The target is the thiamine biosynthesis protein ThiS from Bacillota.

Target sequence: MVKVNGKELDIAGESISEFLKSTDYDLRVIAVERNEEIVLKSMYDKTILKDEDVVEIVSFVGGG

Starting minibinder: SMPEAEALEFVDVVETFLKYAAKSGKKMKAFLMTARRILKAVANFKVELPENEEIQKKLSEVKSKLQNNEKELEEQIAEAEAQ

All structures and binding changes here are computed predictions, not measurements.

Problem: Are the binder mutations E6L and V13L predicted to strengthen or weaken the complex?

Solution: They strengthen it in the model, and this variant becomes the baseline. The start has no reliable binding mode, whereas helix 1 now sets L6 against target L40 and M43, and L13 against target A31 and F60. Leucine plausibly suits these nonpolar patches, though neither mutation is tested alone.

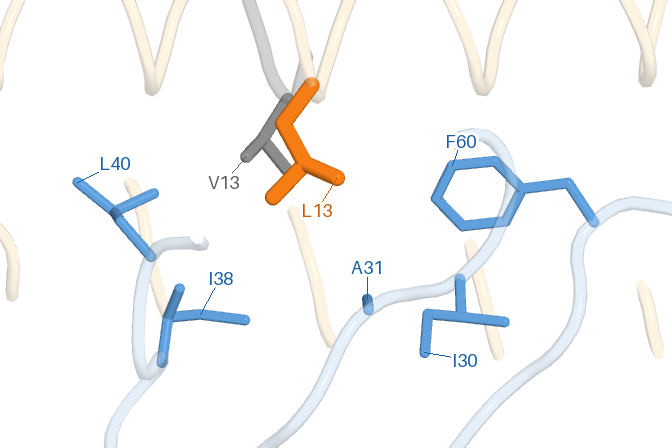
V13L, with the old side chain gray, the new one orange, and target residues including A31 and F60 blue. Each close-up shows one of several predicted models, with close polar atoms joined by dashes; only those that persist from model to model count as bonds in the text.

Problem: Is the E9H, F10W variant a stronger or weaker predicted binder than the baseline?

Solution: Far weaker, with no dependable modelled pose. In the baseline's helix 1, E9 hydrogen-bonds to the target's K41 and S42 backbone and S42 side chain, while F10 rests on target L40. Histidine may fail to replace those bonds, or tryptophan may be too bulky.

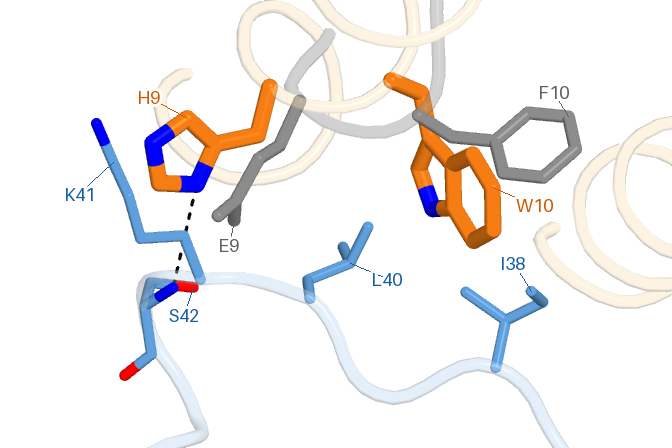
E9H and F10W beside target L40, K41 and S42.

Problem: F10E with R37Q: good idea or bad idea for binding?

Solution: Bad idea; predicted binding drops sharply and the pose becomes uncertain. F10E puts a charge beside nonpolar target L40, and R37Q removes a positive charge from helix 2 next to target E33. Either could be responsible.

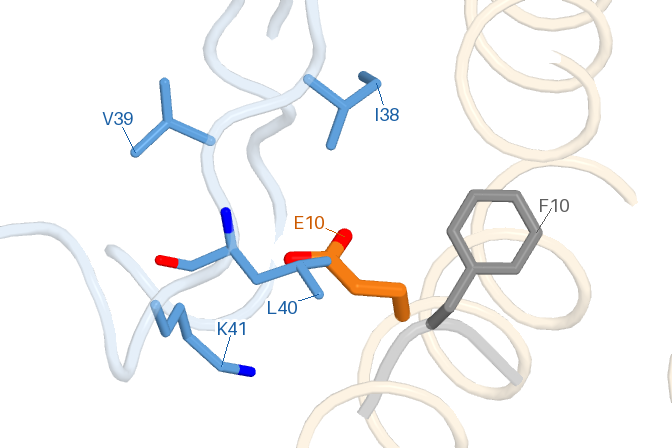
F10E laid onto the earlier pose, near target I38 and L40.

Problem: Would the E9Q, R37Y variant be expected to bind less well than the baseline?

Solution: Yes, far less well, and the model cannot place it reliably. Glutamine lacks the carboxylate that bonds to target K41 and S42, and tyrosine offers target E33 no positive charge. Both losses may contribute.

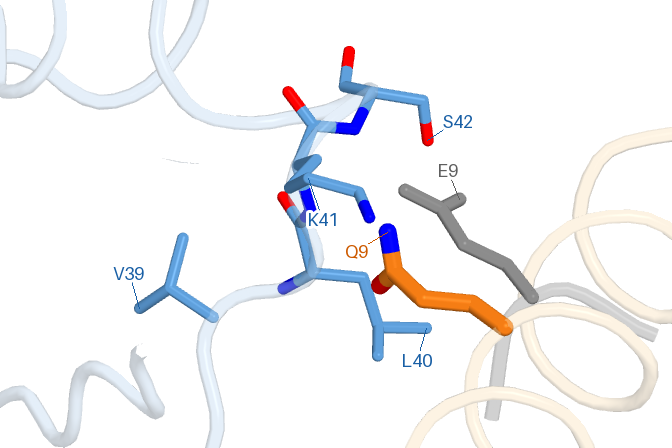
E9Q laid onto the earlier pose, near target K41 and S42.

Problem: Does T16W give better predicted affinity than the baseline has?

Solution: No, predicted affinity is much poorer. T16 in helix 1 lies against target F60, and with tryptophan there, no convincing pose emerges. The contacts do not reveal why.

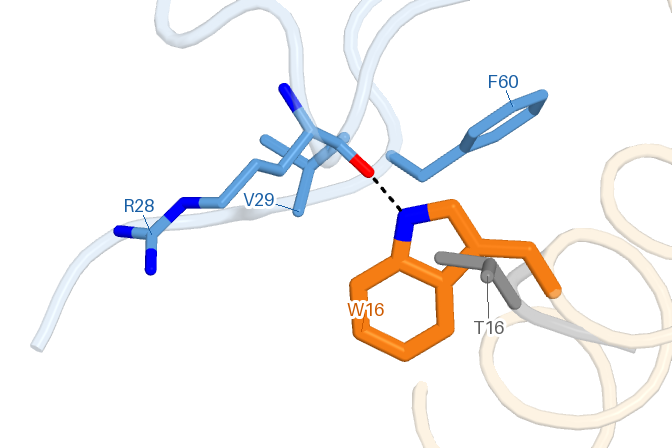
T16W beside target R28, V29 and F60.

Problem: Does E9F strengthen or weaken the modelled complex?

Solution: It weakens the modelled complex greatly, leaving no settled pose. This single mutation isolates binder position 9. Phenylalanine could still cover target L40 but cannot hydrogen-bond to K41 and S42, suggesting that those bonds anchor helix 1.

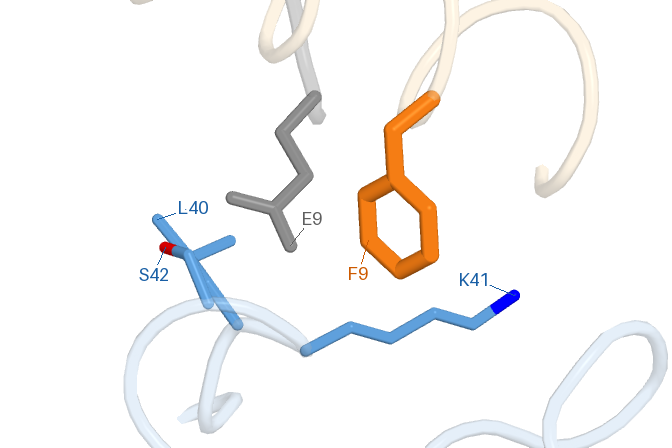
E9F beside target L40, K41 and S42.

Problem: Is the K40Y, A41L variant a stronger or weaker binder than the baseline?

Solution: Far weaker, by prediction, and its placement is uncertain. In the baseline's helix 2, K40 only grazes target E36, while A41 fits against target I38. Leucine may crowd that spot, although the tyrosine could share the blame.

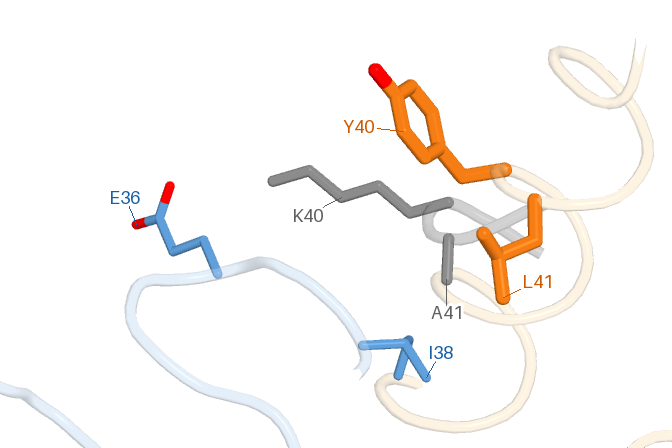
A41L and K40Y beside target E36 and I38.

Problem: E9S with R37Y: good idea or bad idea for binding?

Solution: Bad idea; computed binding drops, with no trustworthy pose. Serine is probably too short to reproduce glutamate's bonds to target K41 and S42, and the arginine beside target E33 is also gone.

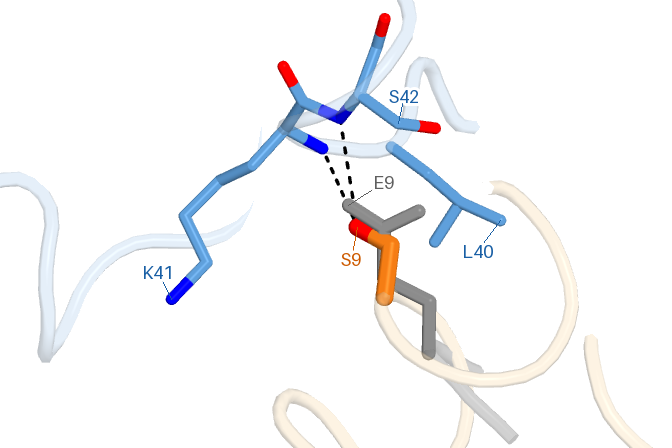
E9S beside target L40, K41 and S42.

Problem: Would the K40R variant bind less well than the baseline?

Solution: No, it is predicted to bind about as well, and the baseline keeps K40. Lysine's glancing contact with target E36 gives way to an arginine salt bridge with target E33. Such bridges often add little, because water competes for both charges.

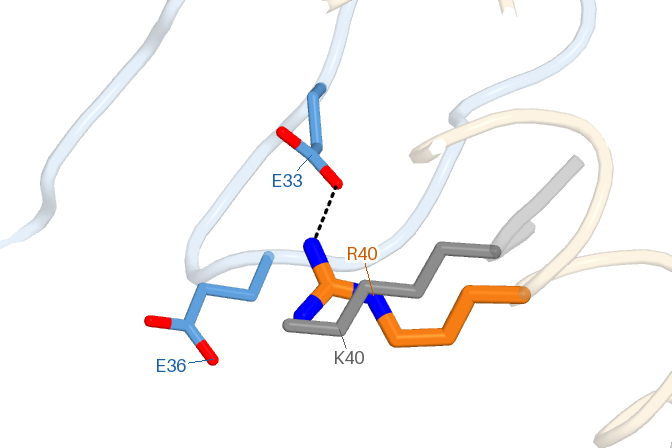
K40R beside target E33 and E36.

Problem: Does F10L give better affinity than the baseline has?

Solution: Yes, far better predicted affinity, making this the new baseline. Leucine touches target L40 just as phenylalanine does, while binder K26 gains contact with target G64, and binder R37 with target I38. The smaller hydrophobic side chain may let the binder settle more closely.

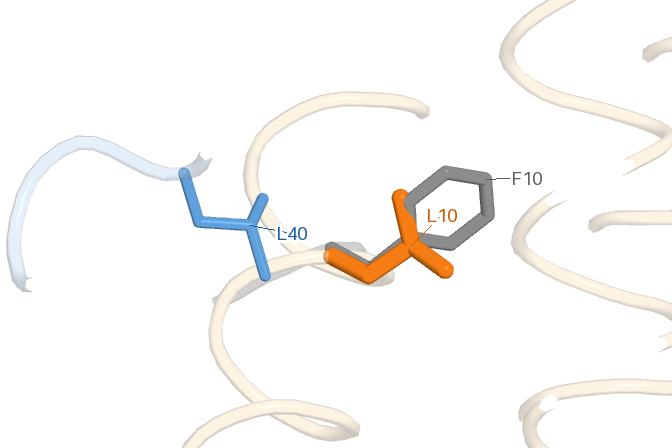
F10L beside target L40.

Problem: On this baseline, does T16W strengthen or weaken the complex?

Solution: It does neither in the model, so T16 stays. Tryptophan keeps the contact with target F60 and adds V29, but binder K26 loses target G64. The same mutation is very costly before F10L, so its effect apparently depends on the surrounding interface.

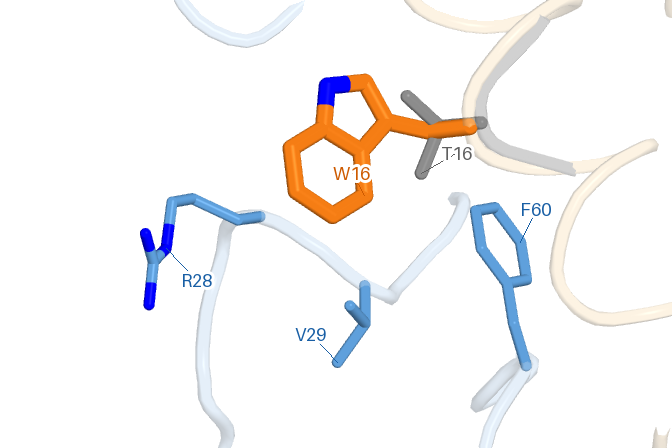
T16W with target R28, V29 and F60.

Problem: Is the E9D, E51D variant a stronger or weaker binder than the baseline?

Solution: Weaker, as modelled. D9 still hydrogen-bonds to target S42 but loses the K41 backbone bond. Binder K27 loses its bonds to the target's S59 and V61 backbone, and binder K26 leaves target G64. New contacts, including a salt bridge from binder D12 to target K41, do not compensate. Loop position 51 makes no lasting target contact either way, so the likelier cause is the shorter D9 shifting the binder.

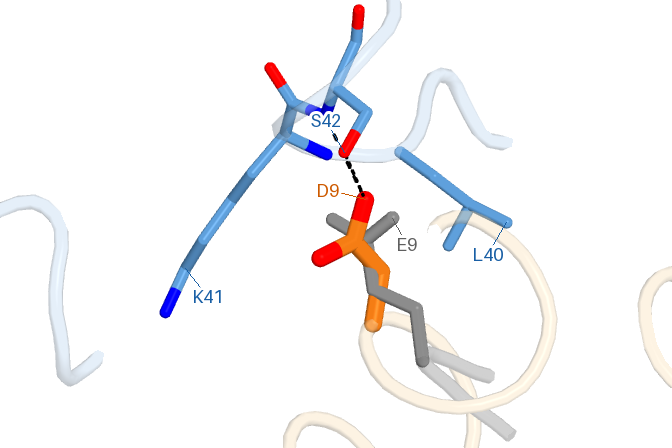
E9D beside target L40, K41 and S42.

Problem: F17Y with R37S: good idea or bad idea for binding?

Solution: Bad idea; predicted binding falls steeply, and no clear pose remains. Baseline F17 in helix 1 meets target F60, while R37 lies along target E33, E36 and I38, forming a salt bridge with E36. Serine probably cannot span that patch, and tyrosine's hydroxyl may suit F60 poorly.

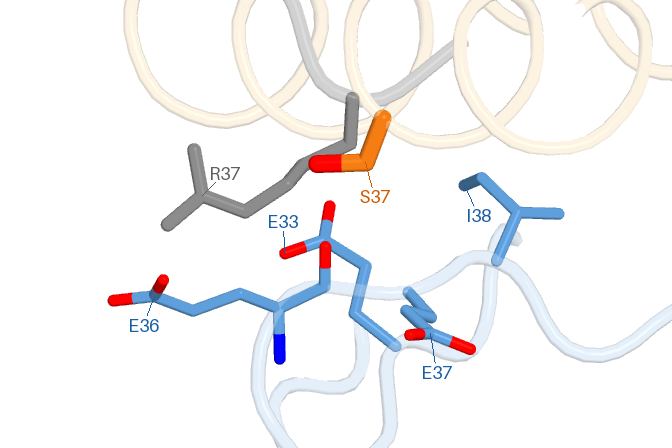
R37S laid onto the earlier pose, near target E33, E36 and I38.

Problem: Would the K26H variant bind less well than the baseline?

Solution: No, about as well in the model, and the baseline is unchanged. K26 in helix 2 touches the target's terminal G64, whereas histidine makes no persistent contact. That touch seems dispensable.

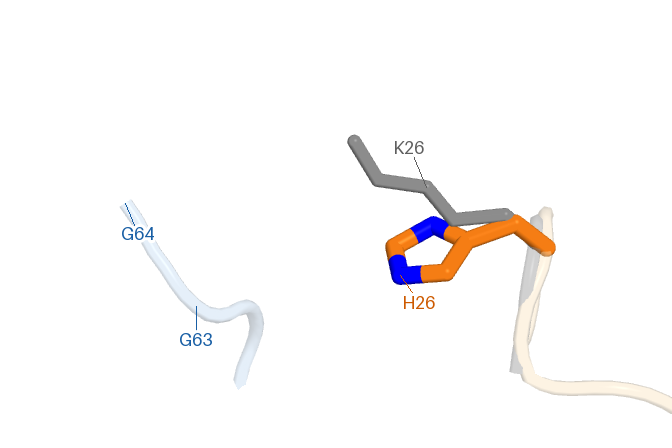
K26H near target G63 and G64.

Problem: Does K26W give better affinity than the baseline has?

Solution: No, poorer predicted affinity. Like histidine, tryptophan loses target G64, but hydrogen bonds also disappear from binder E9 and K27 to the backbone of target K41 and V61, respectively. This wider disturbance may explain the difference.

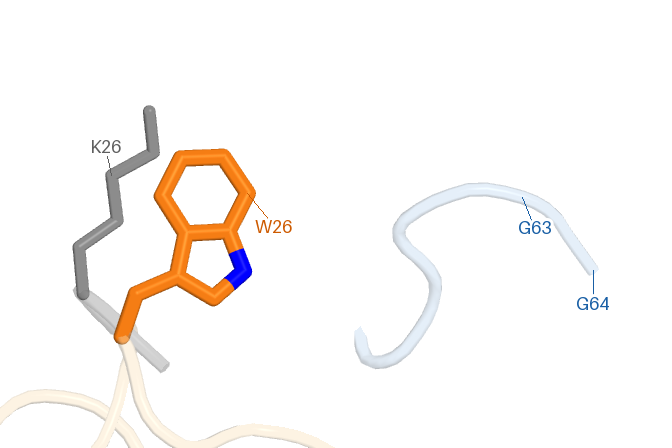
K26W near target G63 and G64.

Problem: Do the binder mutations A21P and I38M strengthen or weaken the complex?

Solution: They are predicted to strengthen it greatly, and both join the baseline. Loop position 21 has no steady target contact before or after, and position 38 in helix 2 meets the target's own I38 as either residue. Proline may stiffen the loop and flexible methionine may fit better, but the contacts do not explain the gain or apportion it.

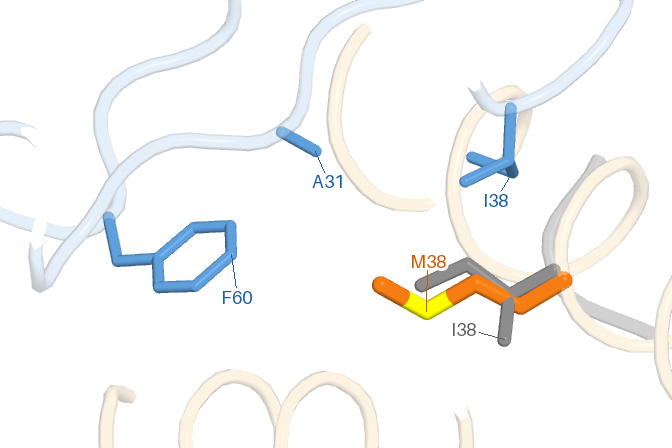
Binder I38M beside target A31, I38 and F60.

Problem: Is the A30M variant a stronger or weaker binder than the baseline?

Solution: Neither; predicted binding is about on par, so A30 stays. Alanine in helix 2 only brushes target V58, and methionine packs against it more fully. The cost of ordering a long side chain may offset that contact.

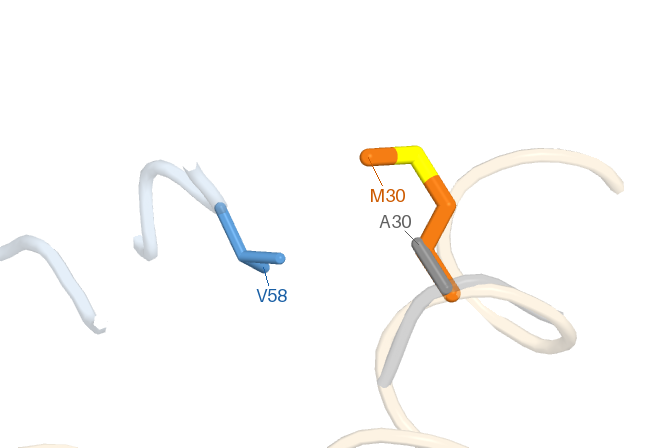
A30M beside target V58.

Problem: E9L: good idea or bad idea for binding?

Solution: Bad idea; predicted binding plunges and the pose is no longer reliable. Leucine cannot accept hydrogen bonds from target K41 and S42, and even this improved interface appears to depend on them.

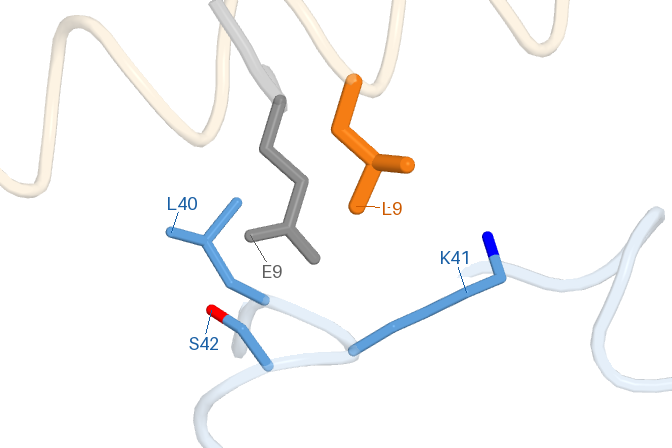
E9L beside target L40, K41 and S42.

The best design carries E6L, F10L, V13L, A21P and I38M. Its interface is confidently modelled, and it is predicted to bind far better than the start.

Final sequence: SMPEALALELVDLVETFLKYPAKSGKKMKAFLMTARRMLKAVANFKVELPENEEIQKKLSEVKSKLQNNEKELEEQIAEAEAQ

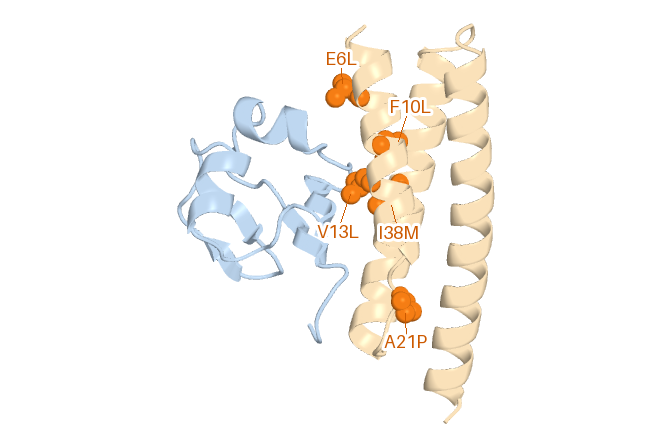
The final complex, with the target pale blue, the binder pale orange and side chains that differ from the start as orange spheres.

The predictions favor hydrophobic packing held in place by a few polar contacts. Binder L6, L10 and F45 cover target L40, with leucine much preferred to phenylalanine at position 10. Binder L13, T16, F17, Y20 and F31 surround target F60. Binder M38 meets target I38 and is favored together with the loop proline at 21.

The clearest polar preference is glutamate at binder position 9, bonded to target K41 and S42: every variant replacing it fares worse. Binder K27 hydrogen-bonds to the target's S59 backbone, while binder T34 and R37 engage target E33. Arginine at 37 looks worth keeping, although it is never changed alone.

The predictions discourage nonpolar residues at binder position 9 and tryptophan at 26, and show no benefit from extra bulk at 16 or 30. Paired mutations also warn, less conclusively, against glutamate or tryptophan at 10, tyrosine at 17 or 40, and leucine at 41.